# Nanobody design against a bacterial HMA domain-containing protein

Target, an HMA domain-containing protein from bacteria: MAEFEFWVNGMTCEHCERAVTAELTALPTVLGAHVDAVSGRVLITTSARVDRADVERAVEEAGYAVSSWPSLSQND

Starting nanobody (both chains numbered sequentially, without antibody numbering): QVQLQESGGGLVQPGGSLRLSCAASGTDLRYSLVGWYRQAPGKERELVASIFPNGKTVYAESVEGRFTISRDNVKNTLYLQMNSLKPEDTAMYYCRDAVRSSWGQGTQVTVSS

A model of the two together, with the target as the first chain:
Amino acid sequence: MAEFEFWVNGMTCEHCERAVTAELTALPTVLGAHVDAVSGRVLITTSARVDRADVERAVEEAGYAVSSWPSLSQND
Amino acid sequence: QVQLQESGGGLVQPGGSLRLSCAASGTDLRYSLVGWYRQAPGKERELVASIFPNGKTVYAESVEGRFTISRDNVKNTLYLQMNSLKPEDTAMYYCRDAVRSSWGQGTQVTVSS
């Protein structure tokens, strides 16, 4: 079980947080999400390693875009 | 100045129970992602359980059904009820506020016959 942090552009309101949460938690490995629309910061808790592309697609389905990943893989 | 103070650790026999507490100040647990981590000797620190602001709880597979995380919004305190304890649950347990990136000092849990 792991926790991942990333940032999302374009969120402006509380219903945006619920939309992003819903799309992220629809991914089978994502157990939960904390979304802060003001800062754009997202924290997800996962049962296994999650494909970044799947996360990016889920955020795009909600109508937004991932802006950055501070994880080690982002530096590679 | 977030402060997290864990308590409730100790020595317990296999099959026993313990309840950990994490008293928080400088943060409001209602609006944060808070959880318990543990670190056994020679192992990496691992996430055991989390509770989200909306009250959703998540658990590591190794503890699901035995551990229960809860939050008391009046006392601003996080709890971990640990039942059916096993020797492999022996570890230092840490409270974490992930939004504030804050850790407690830890409380030792030892499960030994």

All structures and binding outcomes here come from computer prediction, and none is measured in the lab.

## The CDR3 loop and its neighbours

Round 1. What does S101->Y, in the binder's CDR3, do?

Result: Predicted affinity is much higher, and this becomes the working design. Serine only grazes target R41, whereas tyrosine lies against target E5 and R41 and hydrogen-bonds to both. Its long reach and polar tip probably suit these charged strand residues.

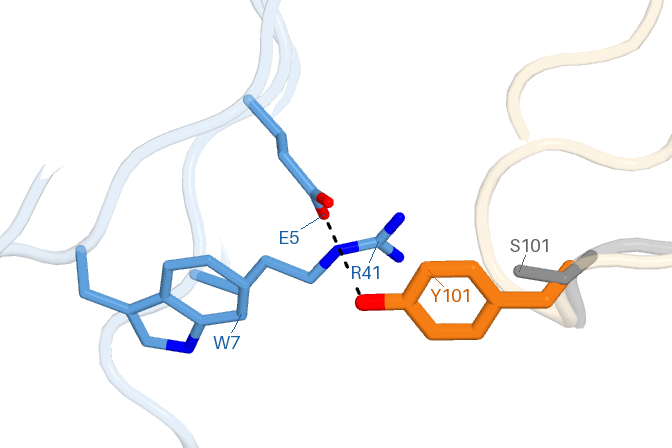
S101->Y near target E5, W7 and R41, with the old side chain gray, the new one orange and target residues blue. Each close-up shows one of several predicted models, with close polar atoms joined by dashes; the description keeps to bonds found in a majority of the models.

Round 2. What if P53->D in CDR2 joins V99->I and Y101->H in CDR3?

Result: The variant scores far below the working design and is dropped. No reliable binding arrangement emerges. Beforehand, P53 brushes target H34, V99 rests on H34 and bonds through its backbone to target R41, and Y101 holds E5 and R41. This round cannot single out a cause.

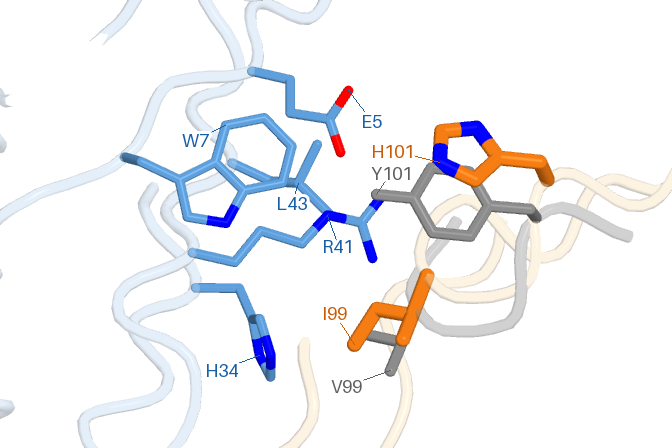
Y101->H and V99->I with target E5, H34, R41 and L43.

## The CDR2 face

Round 3. How does F52->D fare in CDR2?

Result: The calculation strongly disfavors it and cannot settle on a complex. F52 covers target G32 and A33, small strand residues that leave the backbone accessible. In these surroundings, a short, charged aspartate apparently cannot replace that cover.

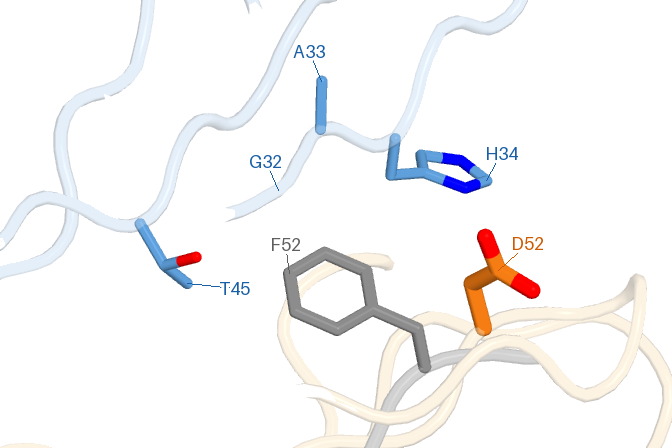
F52->D beside target G32, A33 and H34.

Round 4. And F52->I at the same position?

Result: This is also a much poorer predicted binder, with no dependable placement, so F52 stays. Hydrophobicity alone seems insufficient: branched isoleucine may fit target G32 and A33 less well than a flat ring.

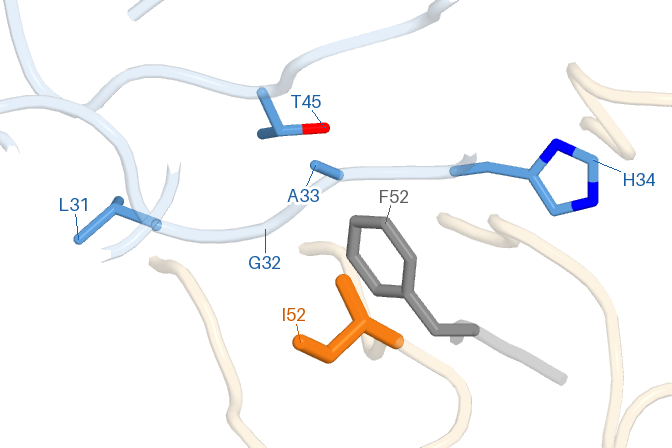
F52->I beside target L31, G32, A33 and H34.

## Around target H34 and R41

Round 5. What happens with Y31->F in CDR1, Y59->T in CDR2 and Y101->F in CDR3?

Result: Predicted affinity is far lower, and the set is discarded. The binding geometry becomes uncertain. Y31 and Y59 make only faint contact with target H34 and M1, respectively. Losing the Y101 hydroxyl, which can bond to target E5 and R41, is a plausible cause, but that change is not isolated.

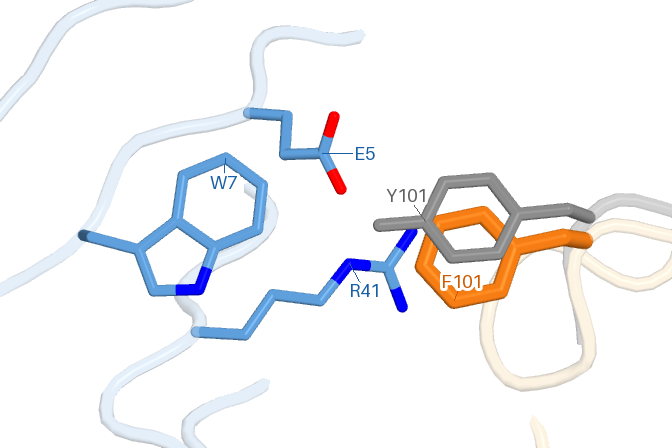
Y101->F with target E5, W7 and R41.

Round 6. What does P53->D do by itself?

Result: It scores level with the working design, which keeps its proline. Aspartate turns a light touch on target H34 into a hydrogen bond, and binder L33 also meets H34, for no net gain. Round 2's loss therefore probably involves its CDR3 changes.

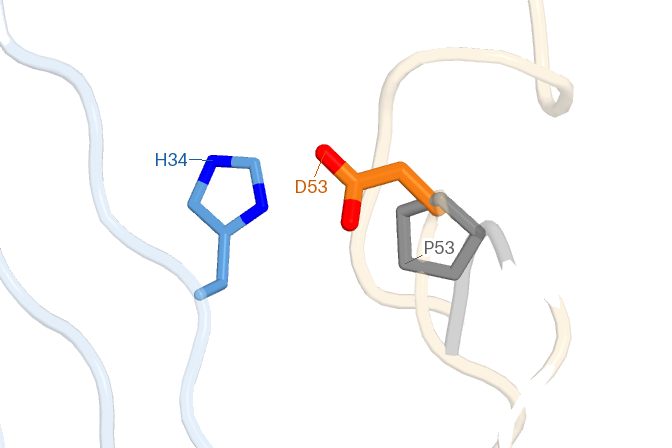
P53->D next to target H34.

Round 7. How does Y101->Q compare in CDR3?

Result: Glutamine scores far below tyrosine and is not kept. The prediction finds no trustworthy fit. Glutamine can form hydrogen bonds too, so tyrosine's reach and rigid ring probably matter at target E5 and R41.

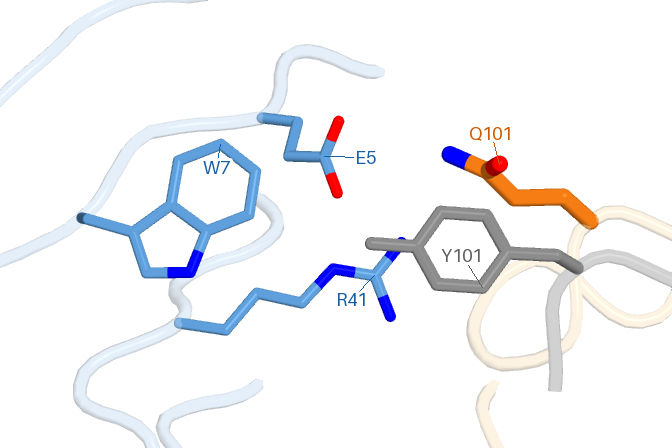
Y101->Q with target E5, W7 and R41.

Round 8. What about V99->Y, also in CDR3?

Result: It is heavily disfavored by the calculation, with no clear docking, and V99 remains. Valine sits against target H34 while its backbone bonds to target R41. A large ring may crowd this spot and disturb that bond.

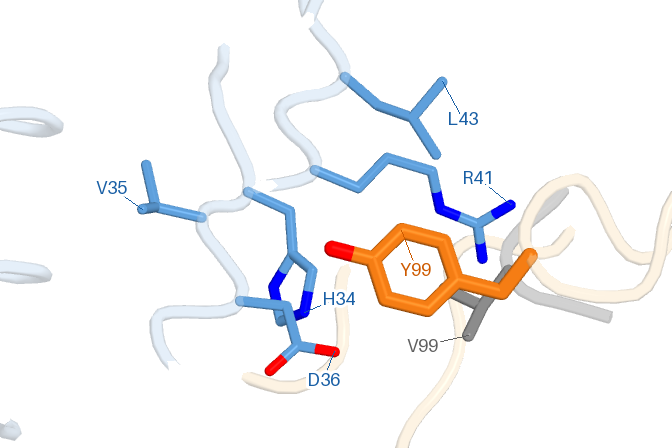
V99->Y among target H34, V35, D36, R41 and L43.

## The loops facing the target's sheet

Round 9. What follows from Y31->L in CDR1, F52->L in CDR2 and R96->L in CDR3?

Result: The trio is a far poorer predicted binder and is set aside. No convincing complex forms. The changes remove a tyrosine near target H34, the ring over target G32 and A33, and the charge behind R96's salt bridge to target E3. Their separate costs are unknown.

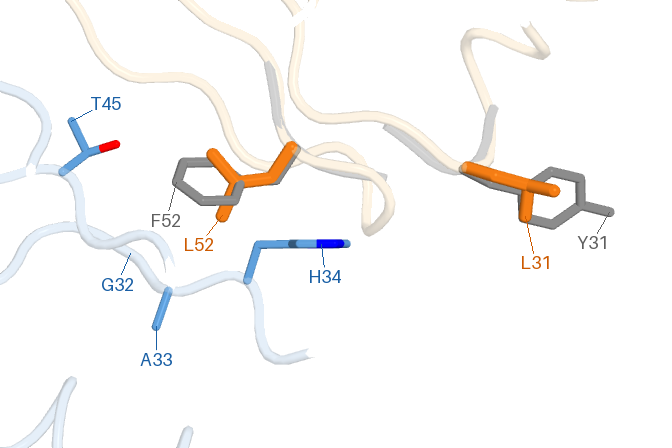
F52->L and Y31->L, laid onto the earlier design's pose, with target G32, A33 and H34.

Round 10. What is the effect of A98->R in CDR3?

Result: Predicted affinity is higher, and the working design takes on R98. Alanine offers just a backbone hydrogen bond to target R41. Arginine retains it, lies along target E3 and L43, and forms a salt bridge with E3. It also hydrogen-bonds to target T45 and the backbone of target F4 and I44. Binder framework residue Y37 now touches and bonds to E3 as well. A long, positive side chain seems well matched to this acidic site lined with hydrogen-bond acceptors.

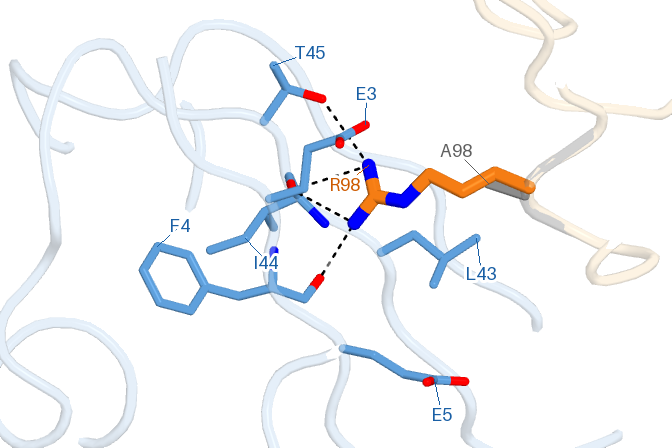
A98->R with target E3, F4, L43, I44 and T45.

Round 11. How does L33->F fare in CDR1?

Result: It scores far below the working design, so leucine stays. L33 makes a hydrophobic contact with target L43, while the variant has no reliable position on the target. The stiffer, bulkier ring may not fit there.

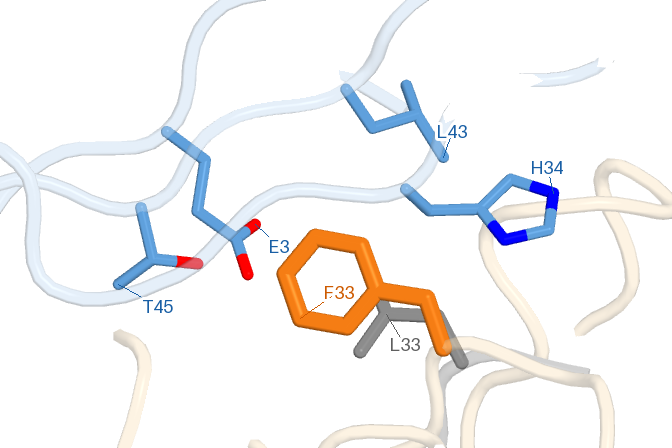
L33->F with target E3, H34, L43 and T45.

Round 12. What does K56->R do in CDR2?

Result: Predicted affinity is essentially unchanged, and K56 is retained. Lysine skims target L31, whereas arginine hydrogen-bonds to its backbone. As in round 6, an added bond brings no clear benefit.

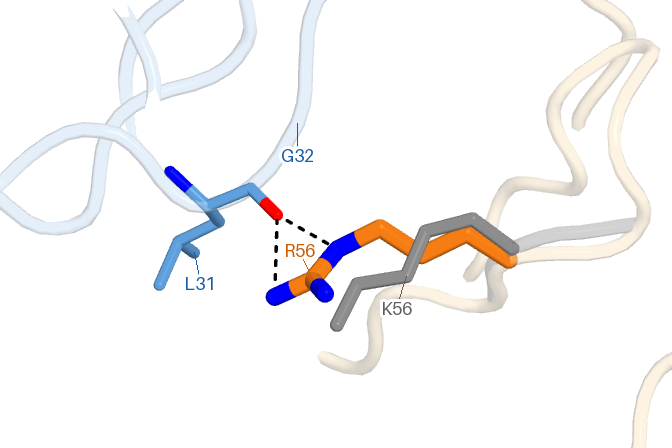
K56->R near target L31 and G32.

Round 13. What if K56->L in CDR2 accompanies R98->L and V99->I in CDR3?

Result: The calculation disfavors the combination, and it is not adopted. L56 only brushes target L31 and G32. I99 touches target H34 and keeps the backbone bond to target R41, while binder P53 loses contact with H34. L98 still meets target E3 and R41 but lacks arginine's salt bridge and side-chain hydrogen bonds. That is the likeliest cost, though it is not tested alone.

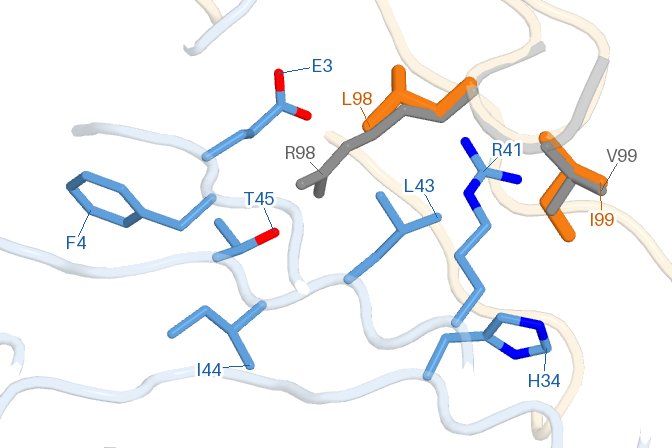
R98->L and V99->I with target E3, H34, R41, L43 and T45.

## CDR1, CDR2 and the target's L31 to H34 strand

Round 14. How do R30->K and L33->F in CDR1 fare with P53->G in CDR2?

Result: Predicted affinity is much lower, and none is carried forward. The complex is poorly defined. Beforehand, R30 has no lasting target contact, P53 leans on target H34 and L33 on target L43. Given round 11, L33->F could account for the loss by itself.

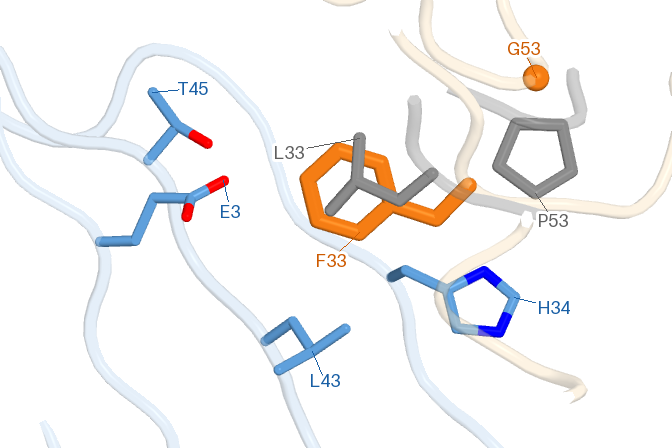
L33->F and P53->G with target E3, H34, L43 and T45.

Round 15. What does F52->D do with R98 in place?

Result: Again it scores far below the working design and is dropped. F52 here spans target G32, A33 and H34, and swapping it leaves the placement unresolved. R98 evidently does not compensate.

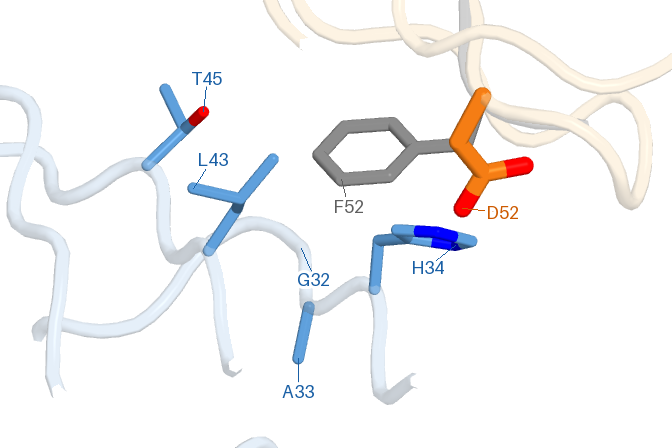
F52->D, laid onto the earlier design's pose, with target G32, A33 and H34.

Round 16. What comes of V58->A in CDR2?

Result: It makes a poorer predicted binder, so V58 stays. Valine nestles against target M1 and L31, which alanine scarcely reaches. Binder F52 trades contact with target A33 and H34 for L31. Binder P53 leaves H34, while binder L33 and V99 gain contact with it. Reduced hydrophobic contact and this shift may explain the drop.

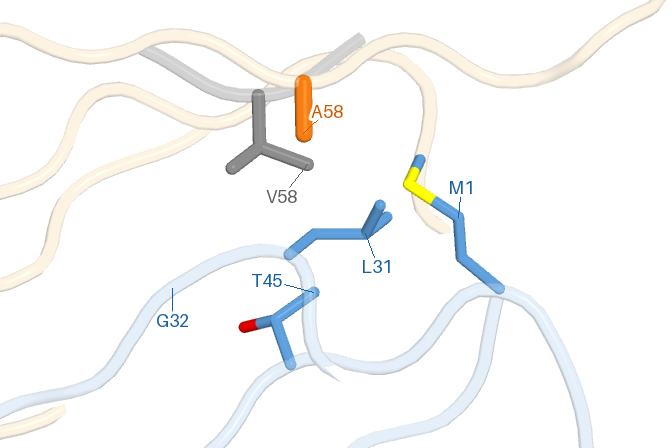
V58->A with target M1, L31, G32 and T45.

Round 17. What happens when L33->F in CDR1 joins F52->D and K56->R in CDR2?

Result: The calculation strongly disfavors the set, and the working design stands. No credible arrangement replaces the contacts of L33 with target L43, F52 with target G32 to H34, and K56 with target L31. Both L33->F and F52->D are costly alone, so this says little about R56.

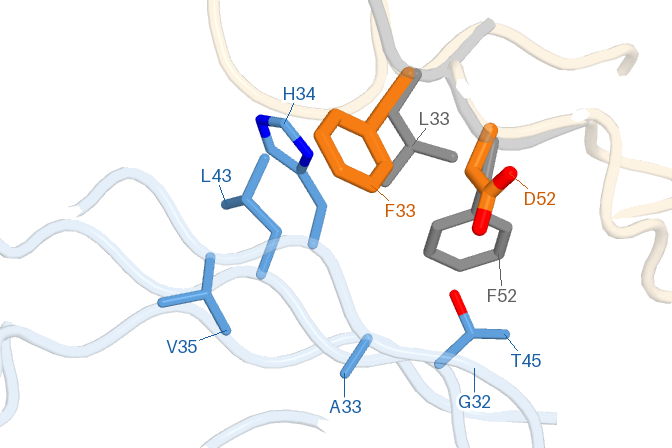
F52->D and L33->F, laid onto the earlier design's pose, with target G32, A33, H34 and L43.

Round 18. What about F52->D, K56->R and V58->A together in CDR2?

Result: The variant scores above the working design and replaces it. D52 touches target G32 and hydrogen-bonds to the backbone of target A33. R56 lies against G32 and the target's helix residue T25, hydrogen-bonding to T25. A58 rests on target L31. Binder Y31 gains a backbone hydrogen bond to target H34, and binder V99 meets H34. Binder Y101 no longer lies against target E5 but keeps its bond to it.

Made singly in the same design, these changes score far below, level with and below it, respectively, so the gain belongs to the combination. Smaller side chains at 52 and 58 may let the loop settle differently, bringing D52 to the strand's backbone and R56 to the helix.

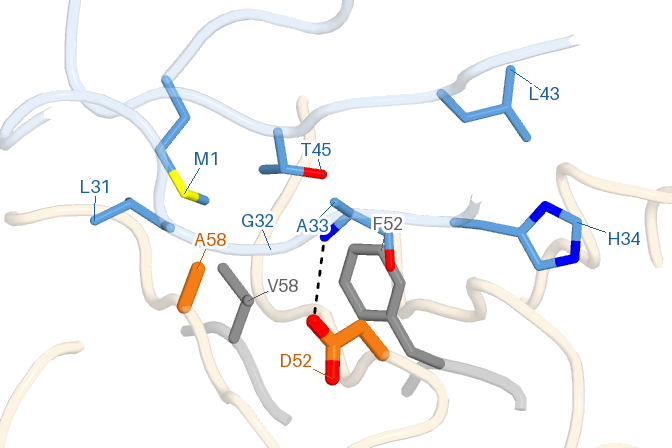
F52->D and V58->A with target M1, L31, G32, A33 and H34.

## The whole interface

The round 18 design is the best overall, carrying F52->D, K56->R, V58->A, A98->R and S101->Y. Its predicted affinity is far higher than the starting nanobody's, although confidence in the modelled interface is only moderate.

Its sequence: QVQLQESGGGLVQPGGSLRLSCAASGTDLRYSLVGWYRQAPGKERELVASIDPNGRTAYAESVEGRFTISRDNVKNTLYLQMNSLKPEDTAMYYCRDRVRYSWGQGTQVTVSS

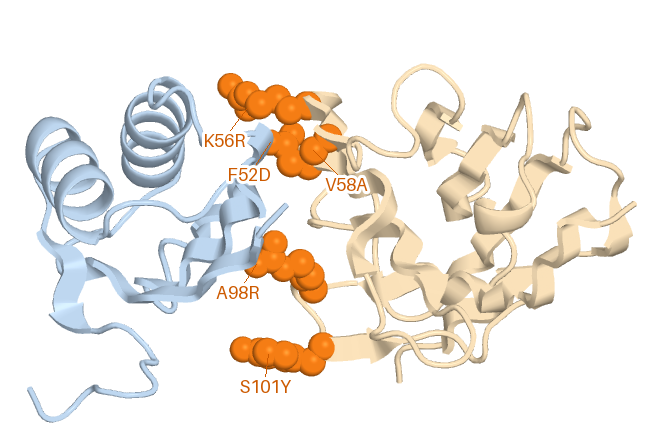
The whole final complex, with the target pale blue, the binder pale orange and side chains that differ from the start as orange spheres.

## What this target wants from a binder

The predictions favor a CDR3 that engages the target's charged strand residues. Binder position 101 prefers tyrosine, whose ring and hydroxyl meet target E5 and R41. Position 98 prefers arginine, which pairs with target E3 and bonds to nearby backbone and T45. Binder R96 and Y37 also hold E3. Moderate-sized hydrophobic side chains suit binder position 33, against target L43, and position 99, beside target H34.

Along target L31 to H34, the predictions support two CDR2 arrangements. One uses binder F52 and V58 for hydrophobic cover. The other, which scores higher, combines D52, R56 and A58 to bond with the strand's backbone and target T25.

The calculations argue against phenylalanine at binder position 33, tyrosine at 99, serine or glutamine at 101, isoleucine at 52, and introducing D52 or A58 alone. An extra hydrogen bond from position 53 or 56 is not enough by itself to raise predicted affinity, and the CDR2 changes are best judged as a set.